Researcher: What surface does this minibinder cover on its target, a histidine phosphatase family protein from Bacillaceae?

The target sequence is MELTLIRHLPTEWNEKGVLQGSKDIPILELTDENREEIEINKEMLKPTYSLILTSELTRTQQTAKGYGYDCFEIDPLLNELNFGDFEGKEKKLLIETYKNEWYTHPGEIMLGEKISNLEKRVHTFLQKYKDFESILVFGHGSWIRACVSYLKFGTINNMNQLEIKNNQLLTIKVREEEHKIGRHHI

The starting binder is MEISTDKEDKSRVVLKDTETGDEQVIDLGAPYDNIDLIAEKLQEVVDENPDATPNEVIQLFFKKYDIEELLKQ

Computed backbone of the complex, before any changes:
């Protein structure tokens, strides 16, 4: 399976530097720079995909439409991490609260959900779609970092040592043999 | 292995494996004037472990140092 992941376009809360999570914040009006970046990204996309997916959150669906996709499937498995009481607050507060654990063992942290639930959603997603040849996902920062960590290291423990910018595109080739061992390569 | 900071963005430290191109990042969630101390302590771990991957360096760093204590300095 080839998995192409795009983090949604910027929202007002991204510009404020605060965590969004489960809050349904729409993307900002597209700037000329945003449109240029979309056109550059579109040069790296296939003409067609077996499936095009978004989360339930508006910002991922608006991003898909901004790329010119009128037809896509919505999957709750792709929803962003629920940051709970940290939603609307700066990431600095999370880091001050959880310190080293944020970077080394995030799955044990309880926010609006236990972060290990995000690992379960990533695993379930990969099993659900394993037989598709090519998938395009418009998704979220924490979800994409968790997915990359899971595929590369077999755990989400590295997710907060990765960075995914708004509108960043990445493509991962997922091998069937590595899935069965619970260890993944990119 | 290269460890870098950005003078215009003091919120993150990047570790790049120059042989594989793999990157990992310590994102502090805010800018800190003493971010170069974090990079210095990461470099010490690299110097002590010349064959370590970025992931192994980060694991050893967090085993040796408390990030909150370093940021208070």
């Amino acid at each position: 399976m080839e998995l192409t992941l795009i983090r949604h376009l910027p929202t007002e809360w991204n510009e404020k530097g605060v965590l969004q999570g489960s809050k349904d914040i729409p993307i900002l009006e597209l700037t000329d720079e945003n449109r240029e970046e979309i056109e550059i990204n579109k040069e790296m996309l296939k003409p067609t995909y077996s499936l095009i997916l978004t989360s339930e959150l508006t910002r991922t669906q608006q991003t898909a439409k901004g790329y010119g996709y009128d037809c896509f499937e919505i999957d709750p498995l792709l929803n962003e991490l629920n940051f709970g009481d940290f939603e609307g607050k700066e990431k600095k507060l999370l880091i001050e609260t959880y310190k080293n654990e944020w970077y080394t063992h995030p799955g044990e942290i309880m926010l609006g959900e236990k972060i290990s639930n995000l690992e379960k959603r990533v695993h379930t997603f990969l099993q659900k779609y394993k037989d598709f040849e090519s998938i395009l996902v418009f998704g979220h920062g924490s979800w994409i970092r968790a997915c990359v960590s899971y595929l590369k290291f077999g755990t989400i423990n590295n997710m907060n040592q990765l960075e995914i910018k708004n509108n960043q595109l990445l493509t991962i080739k997922v091998r069937e043999e590595e899935h069965k061992i619970g260890r993944h390569h990119i | 292995m290269e460890i870098s900071t950005d003078k215009e963005d003091k919120s993150r430290v990047v570790l790049k494996d120059t042989e594989t191109g793999d990157e990992q990042v310590i994102d502090l969630g805010a800018p800190y004037d003493n971010i170069d101390l974090i990079a210095e302590k990461l470099q010490e771990v690299v110097d002590e472990n010349p064959d370590a991957t970025p992931n192994e360096v980060i694991q050893l760093f967090f085993k040796k140092y408390d990030i909150e204590e370093l940021l208070k300095q």

Modeller: A lysine-rich surface of helices and loops, spanning K91 to T104 and K152 to E163, with aromatic footholds at Y103 and F153. Every residue we discuss above 73 is the target's, and the rest are the binder's. All structures and shifts in binding here are computed, not measured.

Researcher: Taking the start as parent, is the design with E23W and L28D predicted to bind more tightly or loosely?

Modeller: Far more loosely. W23 only grazes the target. Loop residue 28 gives up light contact with K92, I95 and Y103 to brush K91, while the D27 salt bridge to K91 and A30 packing on K92 disappear. Charge may suit that loop poorly, but the two changes cannot be separated.

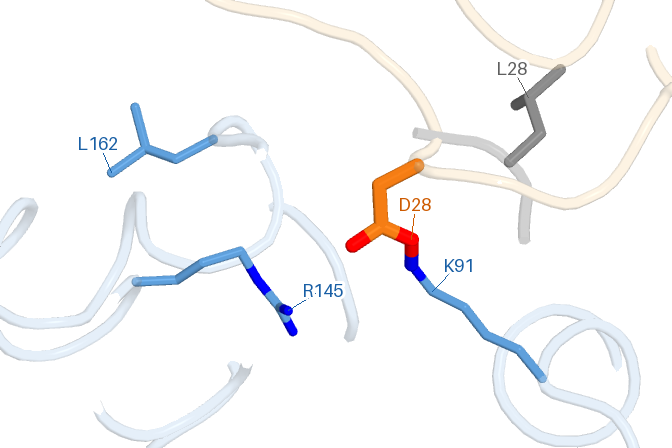
L28D, with the old binder overlaid on the new pose, shows the old side chain gray, the new orange, and target K91, R145 and L162 blue. Each close-up shows one of several predicted models, with close polar atoms joined by dashes; only those that persist from model to model count as bonds in the text.

Researcher: Might Y65W be expected to bind more poorly?

Modeller: No, binding should be similar. Either loop residue hydrogen-bonds to target N100 through its backbone, so the ring type probably matters little.

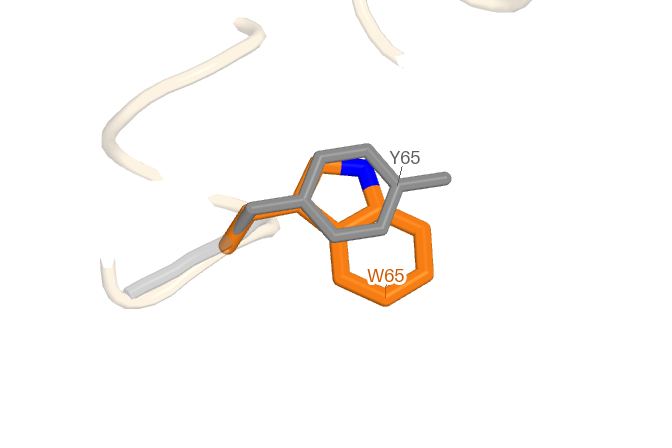
Y65W, with no target residue near enough to draw.

Researcher: Does N55E show enhanced predicted affinity?

Modeller: No, comparable. In the binder's second helix, E55 still rests against target F153. The hydrogen bonds from N55 to N158 and Q24 to Q161 vanish, apparently at little net cost.

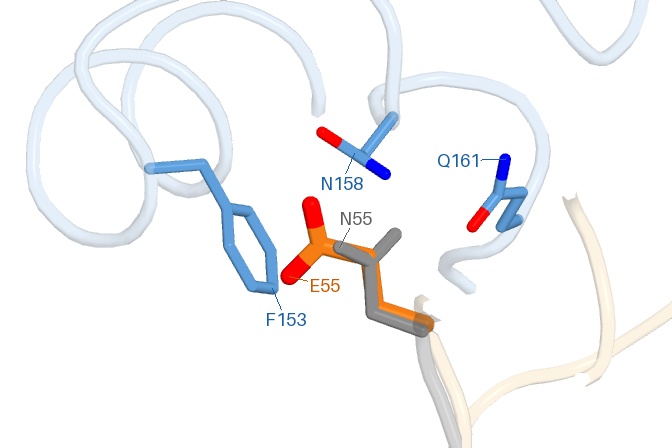
N55E beside target F153, N158 and Q161.

Researcher: Does I67V improve modelled binding?

Modeller: No, it makes it worse. In the third helix, isoleucine lies against target K99 and makes a backbone hydrogen bond to N100, whereas valine merely skims N100. Binder E68 also loses its K99 packing and sits near the like-charged E96. The extra carbon may help seat this helix.

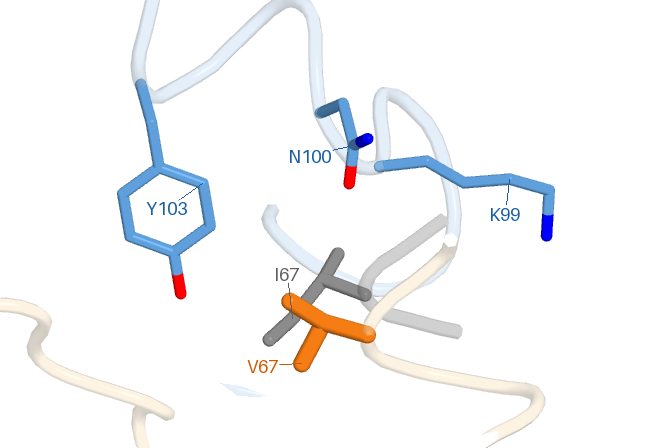
I67V with target K99, N100 and Y103.

Researcher: Would N55W help or hurt the predicted interaction?

Modeller: Hurt, considerably. Tryptophan presses against target F153 and N158, dropping the same two hydrogen bonds as glutamate. Since glutamate is tolerated, the bulky ring is the likelier problem.

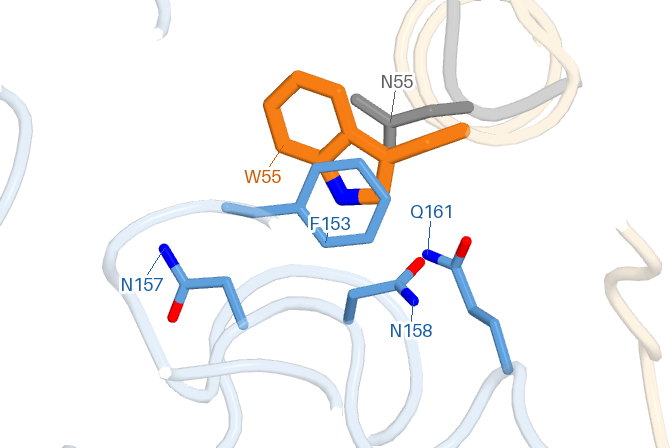
N55W among target F153, N157, N158 and Q161.

Researcher: Is N55F computed to be tighter or looser than the parent?

Modeller: Looser, though less drastically than tryptophan. It likewise meets F153 and N158 and loses both hydrogen bonds, consistent with a smaller ring crowding the site less.

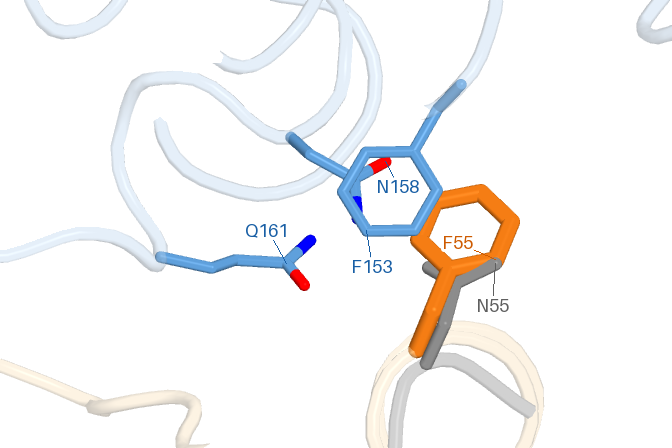
N55F against target F153, N158 and Q161.

Researcher: Should we expect poorer binding from R12S?

Modeller: No, it should be similar. Serine on the second strand loses the salt bridge to target E163 and finds no lasting replacement, suggesting that bridge is dispensable.

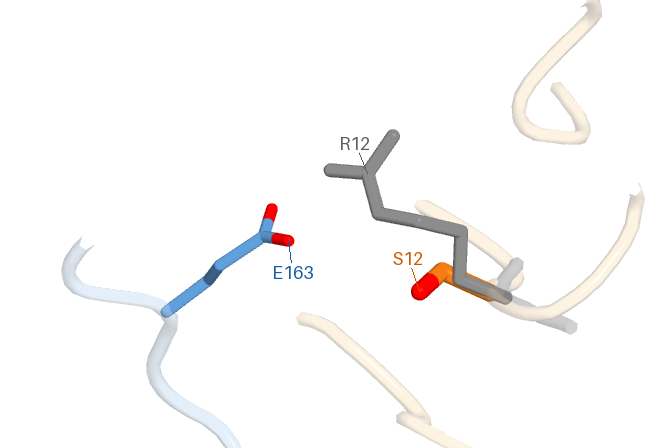
R12S with target E163.

Researcher: Do Q24K and F62T together enhance predicted affinity?

Modeller: No, it is greatly diminished. K24 trades a hydrogen bond to target Q161 for packing on Q161 and L162, bringing positive charge near K152. T62 keeps N100 and T104 but loses Y103, and binder I67 shifts from K99 to Y103. Repulsion and lost aromatic packing could both contribute.

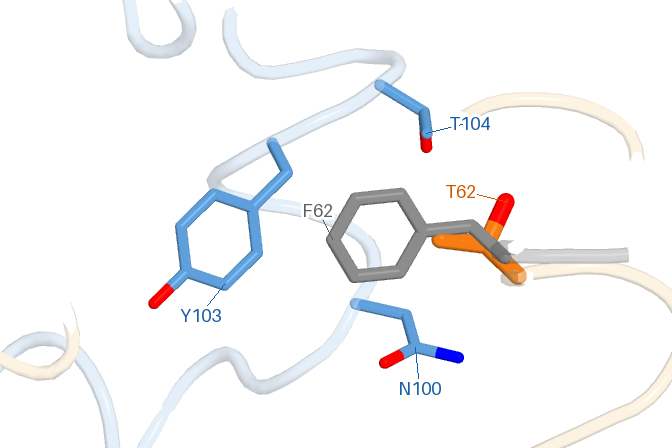
F62T beside target N100, Y103 and T104.

Researcher: Does D22E improve computed binding?

Modeller: No, it is roughly neutral. Both acids form a salt bridge from the third strand to target K152, so the extra length seems unimportant.

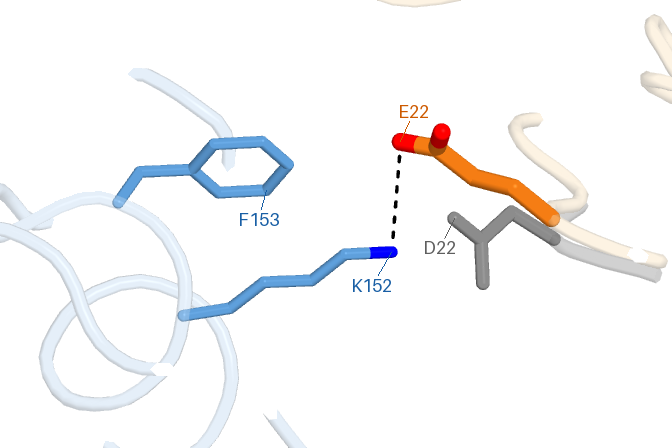
D22E with target K152 and F153.

Researcher: Would Q24M with V45I help or hurt?

Modeller: Help, by prediction, and this design becomes the parent. On the third strand, methionine replaces the hydrogen bond to target Q161 with packing against F153 and Q161, plausibly suiting a flexible, nonpolar side chain. Position 45, in the first helix, has no persistent target contact either way, but could contribute indirectly.

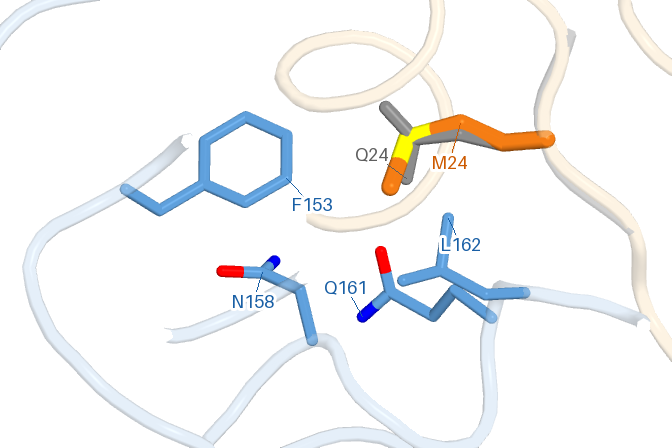
Q24M among target F153, N158, Q161 and L162.

Researcher: Relative to this parent, do M24R and N55S give a tighter or looser binder?

Modeller: Looser, in the model. Arginine retains methionine's contacts and adds L162, but carries positive charge close to target K152, as lysine does. Serine loses the F153 packing and the N158 hydrogen bond. Either change could be responsible.

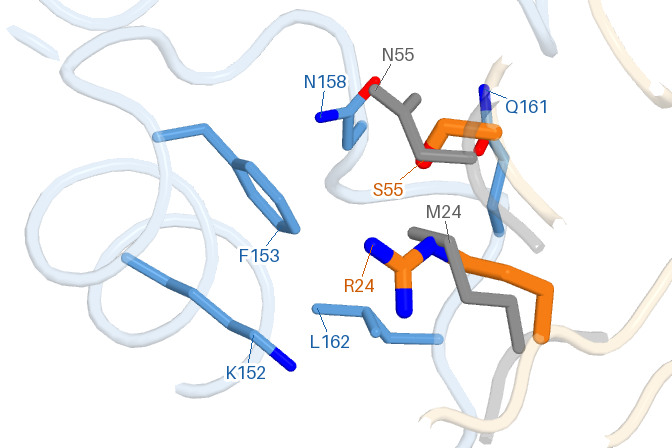
M24R and N55S with target K152, F153, N158, Q161 and L162.

Researcher: Might L28V with G29Y bind more poorly?

Modeller: Yes, much poorer binding is expected. V28 remains a marginal contact, while tyrosine lies across target K91, K92 and I95, which glycine hardly reaches. Binder A30 loses K92. Despite the added contacts, the loop may need glycine's flexibility or leucine's shape.

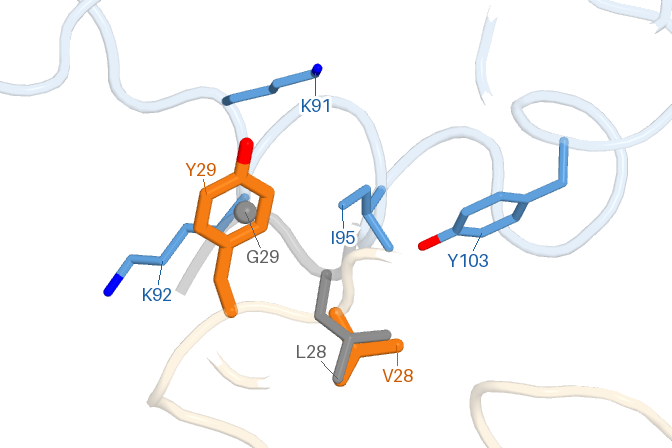
G29Y and L28V beside target K91, K92, I95 and Y103.

Researcher: Does V25I with F62Y show enhanced modelled affinity?

Modeller: No, sharply diminished. I25 keeps its backbone bond to target Q161 and packs more widely. Y62 retains phenylalanine's packing, but positions 62 and 67 both lose backbone bonds to N100, while I26 leaves Y103 and I67 leaves K99. The hydroxyl may unsettle this patch, though V25I could share the blame.

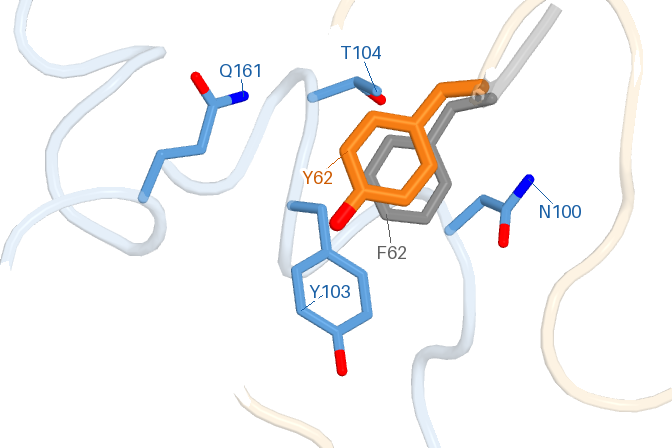
F62Y with target N100, Y103, T104 and Q161.

Researcher: Does F62S alone improve predicted binding?

Modeller: No, it makes it far worse. Serine in the second helix adds a hydrogen bond to target N100 but abandons Y103 and T104, and binder N55 loses F153. Although Q59 and I67 reach the vacated residues, they apparently cannot replace the ring.

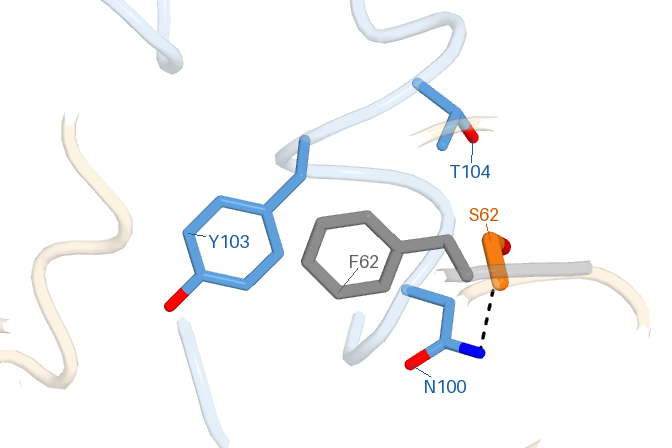
F62S beside target N100, Y103 and T104.

Researcher: Would N55D help or hurt the interaction?

Modeller: It is predicted to help, and is carried into the parent. Aspartate stays against target F153 without the N158 hydrogen bond, and binder M24 gains L162. A short acid may suit this lysine-rich surface, though no new salt bridge appears. The longer glutamate is neutral, but in the Q24 background.

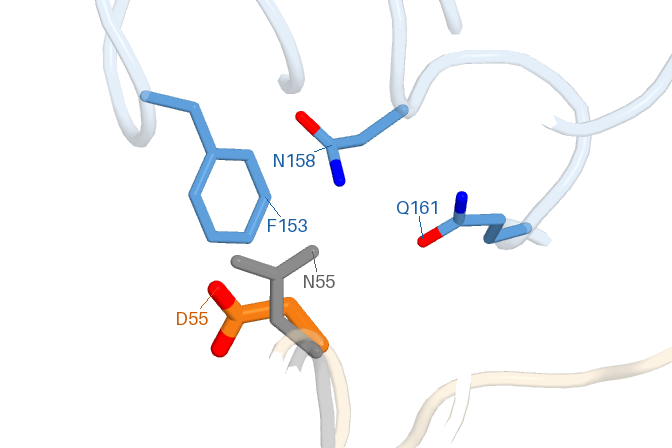
N55D with target F153, N158 and Q161.

Researcher: Is R12K tighter or looser than this new parent?

Modeller: Neither, as predicted affinity is about equal. Lysine preserves the salt bridge to target E163 and adds packing there, without evident benefit.

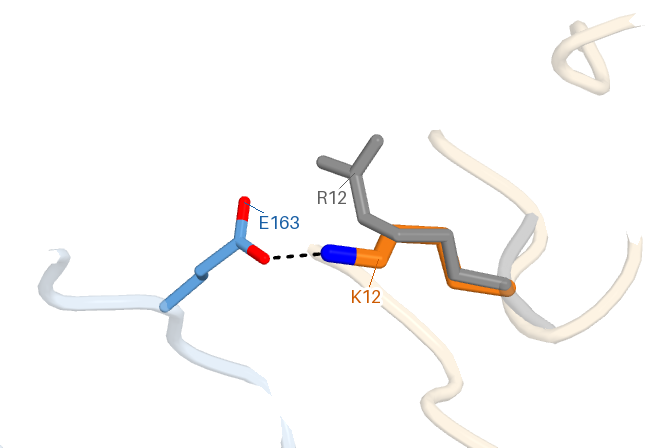
R12K beside target E163.

Researcher: Might D27Y be expected to weaken binding?

Modeller: No, it should be similar. This third-strand residue keeps its backbone hydrogen bond to target Y103, and packing against K91 may compensate for the lost salt bridge to that lysine.

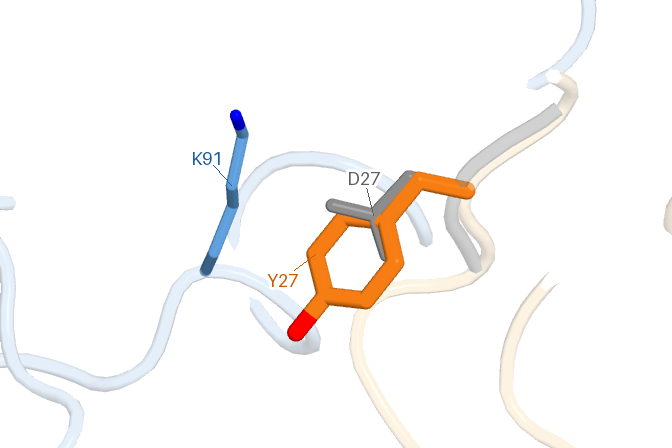
D27Y with target K91.

Researcher: Does R12K with A30G enhance computed affinity?

Modeller: No, it is comparable. K12 again pairs with target E163. Glycine loses most of alanine's contact with K92, and I67 loses packing on N100, but new backbone hydrogen bonds from binder G29 and P31 to K92 may offset this.

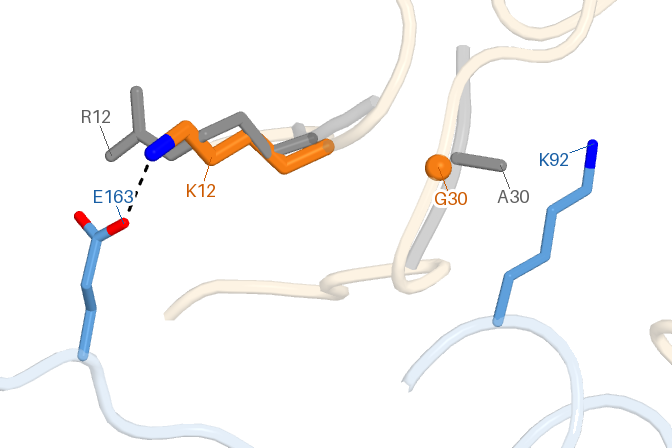
R12K and A30G with target K92 and E163.

Researcher: Which design comes out best overall?

Modeller: The one carrying Q24M, V45I and N55D, predicted to bind far better than the start, with a confidently modelled interface.

Its sequence is MEISTDKEDKSRVVLKDTETGDEMVIDLGAPYDNIDLIAEKLQEIVDENPDATPDEVIQLFFKKYDIEELLKQ

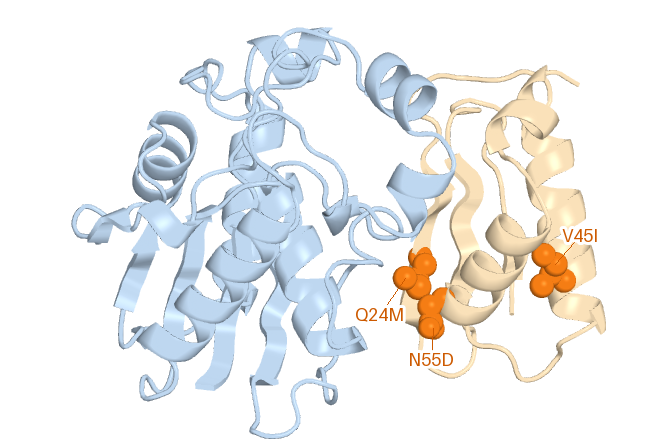
The final complex, with the target pale blue, the binder pale orange and side chains differing from the start as orange spheres.

Researcher: What does this target want from a binder?

Modeller: The predictions favor nonpolar packing at two patches. Around target K99, N100, Y103 and T104, they favor phenylalanine at 62 and isoleucine at 67, with I26 alongside. Around F153, Q161 and L162, they favor a short acid at 55 and methionine at 24, whose gain comes paired with I45. Backbone hydrogen bonds to N100, Y103 and Q161 accompany this packing, while positions 12, 22, 27 and 65 tolerate the changes tried.

They disfavor aromatic rings at 55 and smaller side chains at 62 or 67. On the less certain evidence of paired changes, they also argue against positive charge at 24 near target K152, tyrosine at 62, and remodelling the loop at 28 and 29.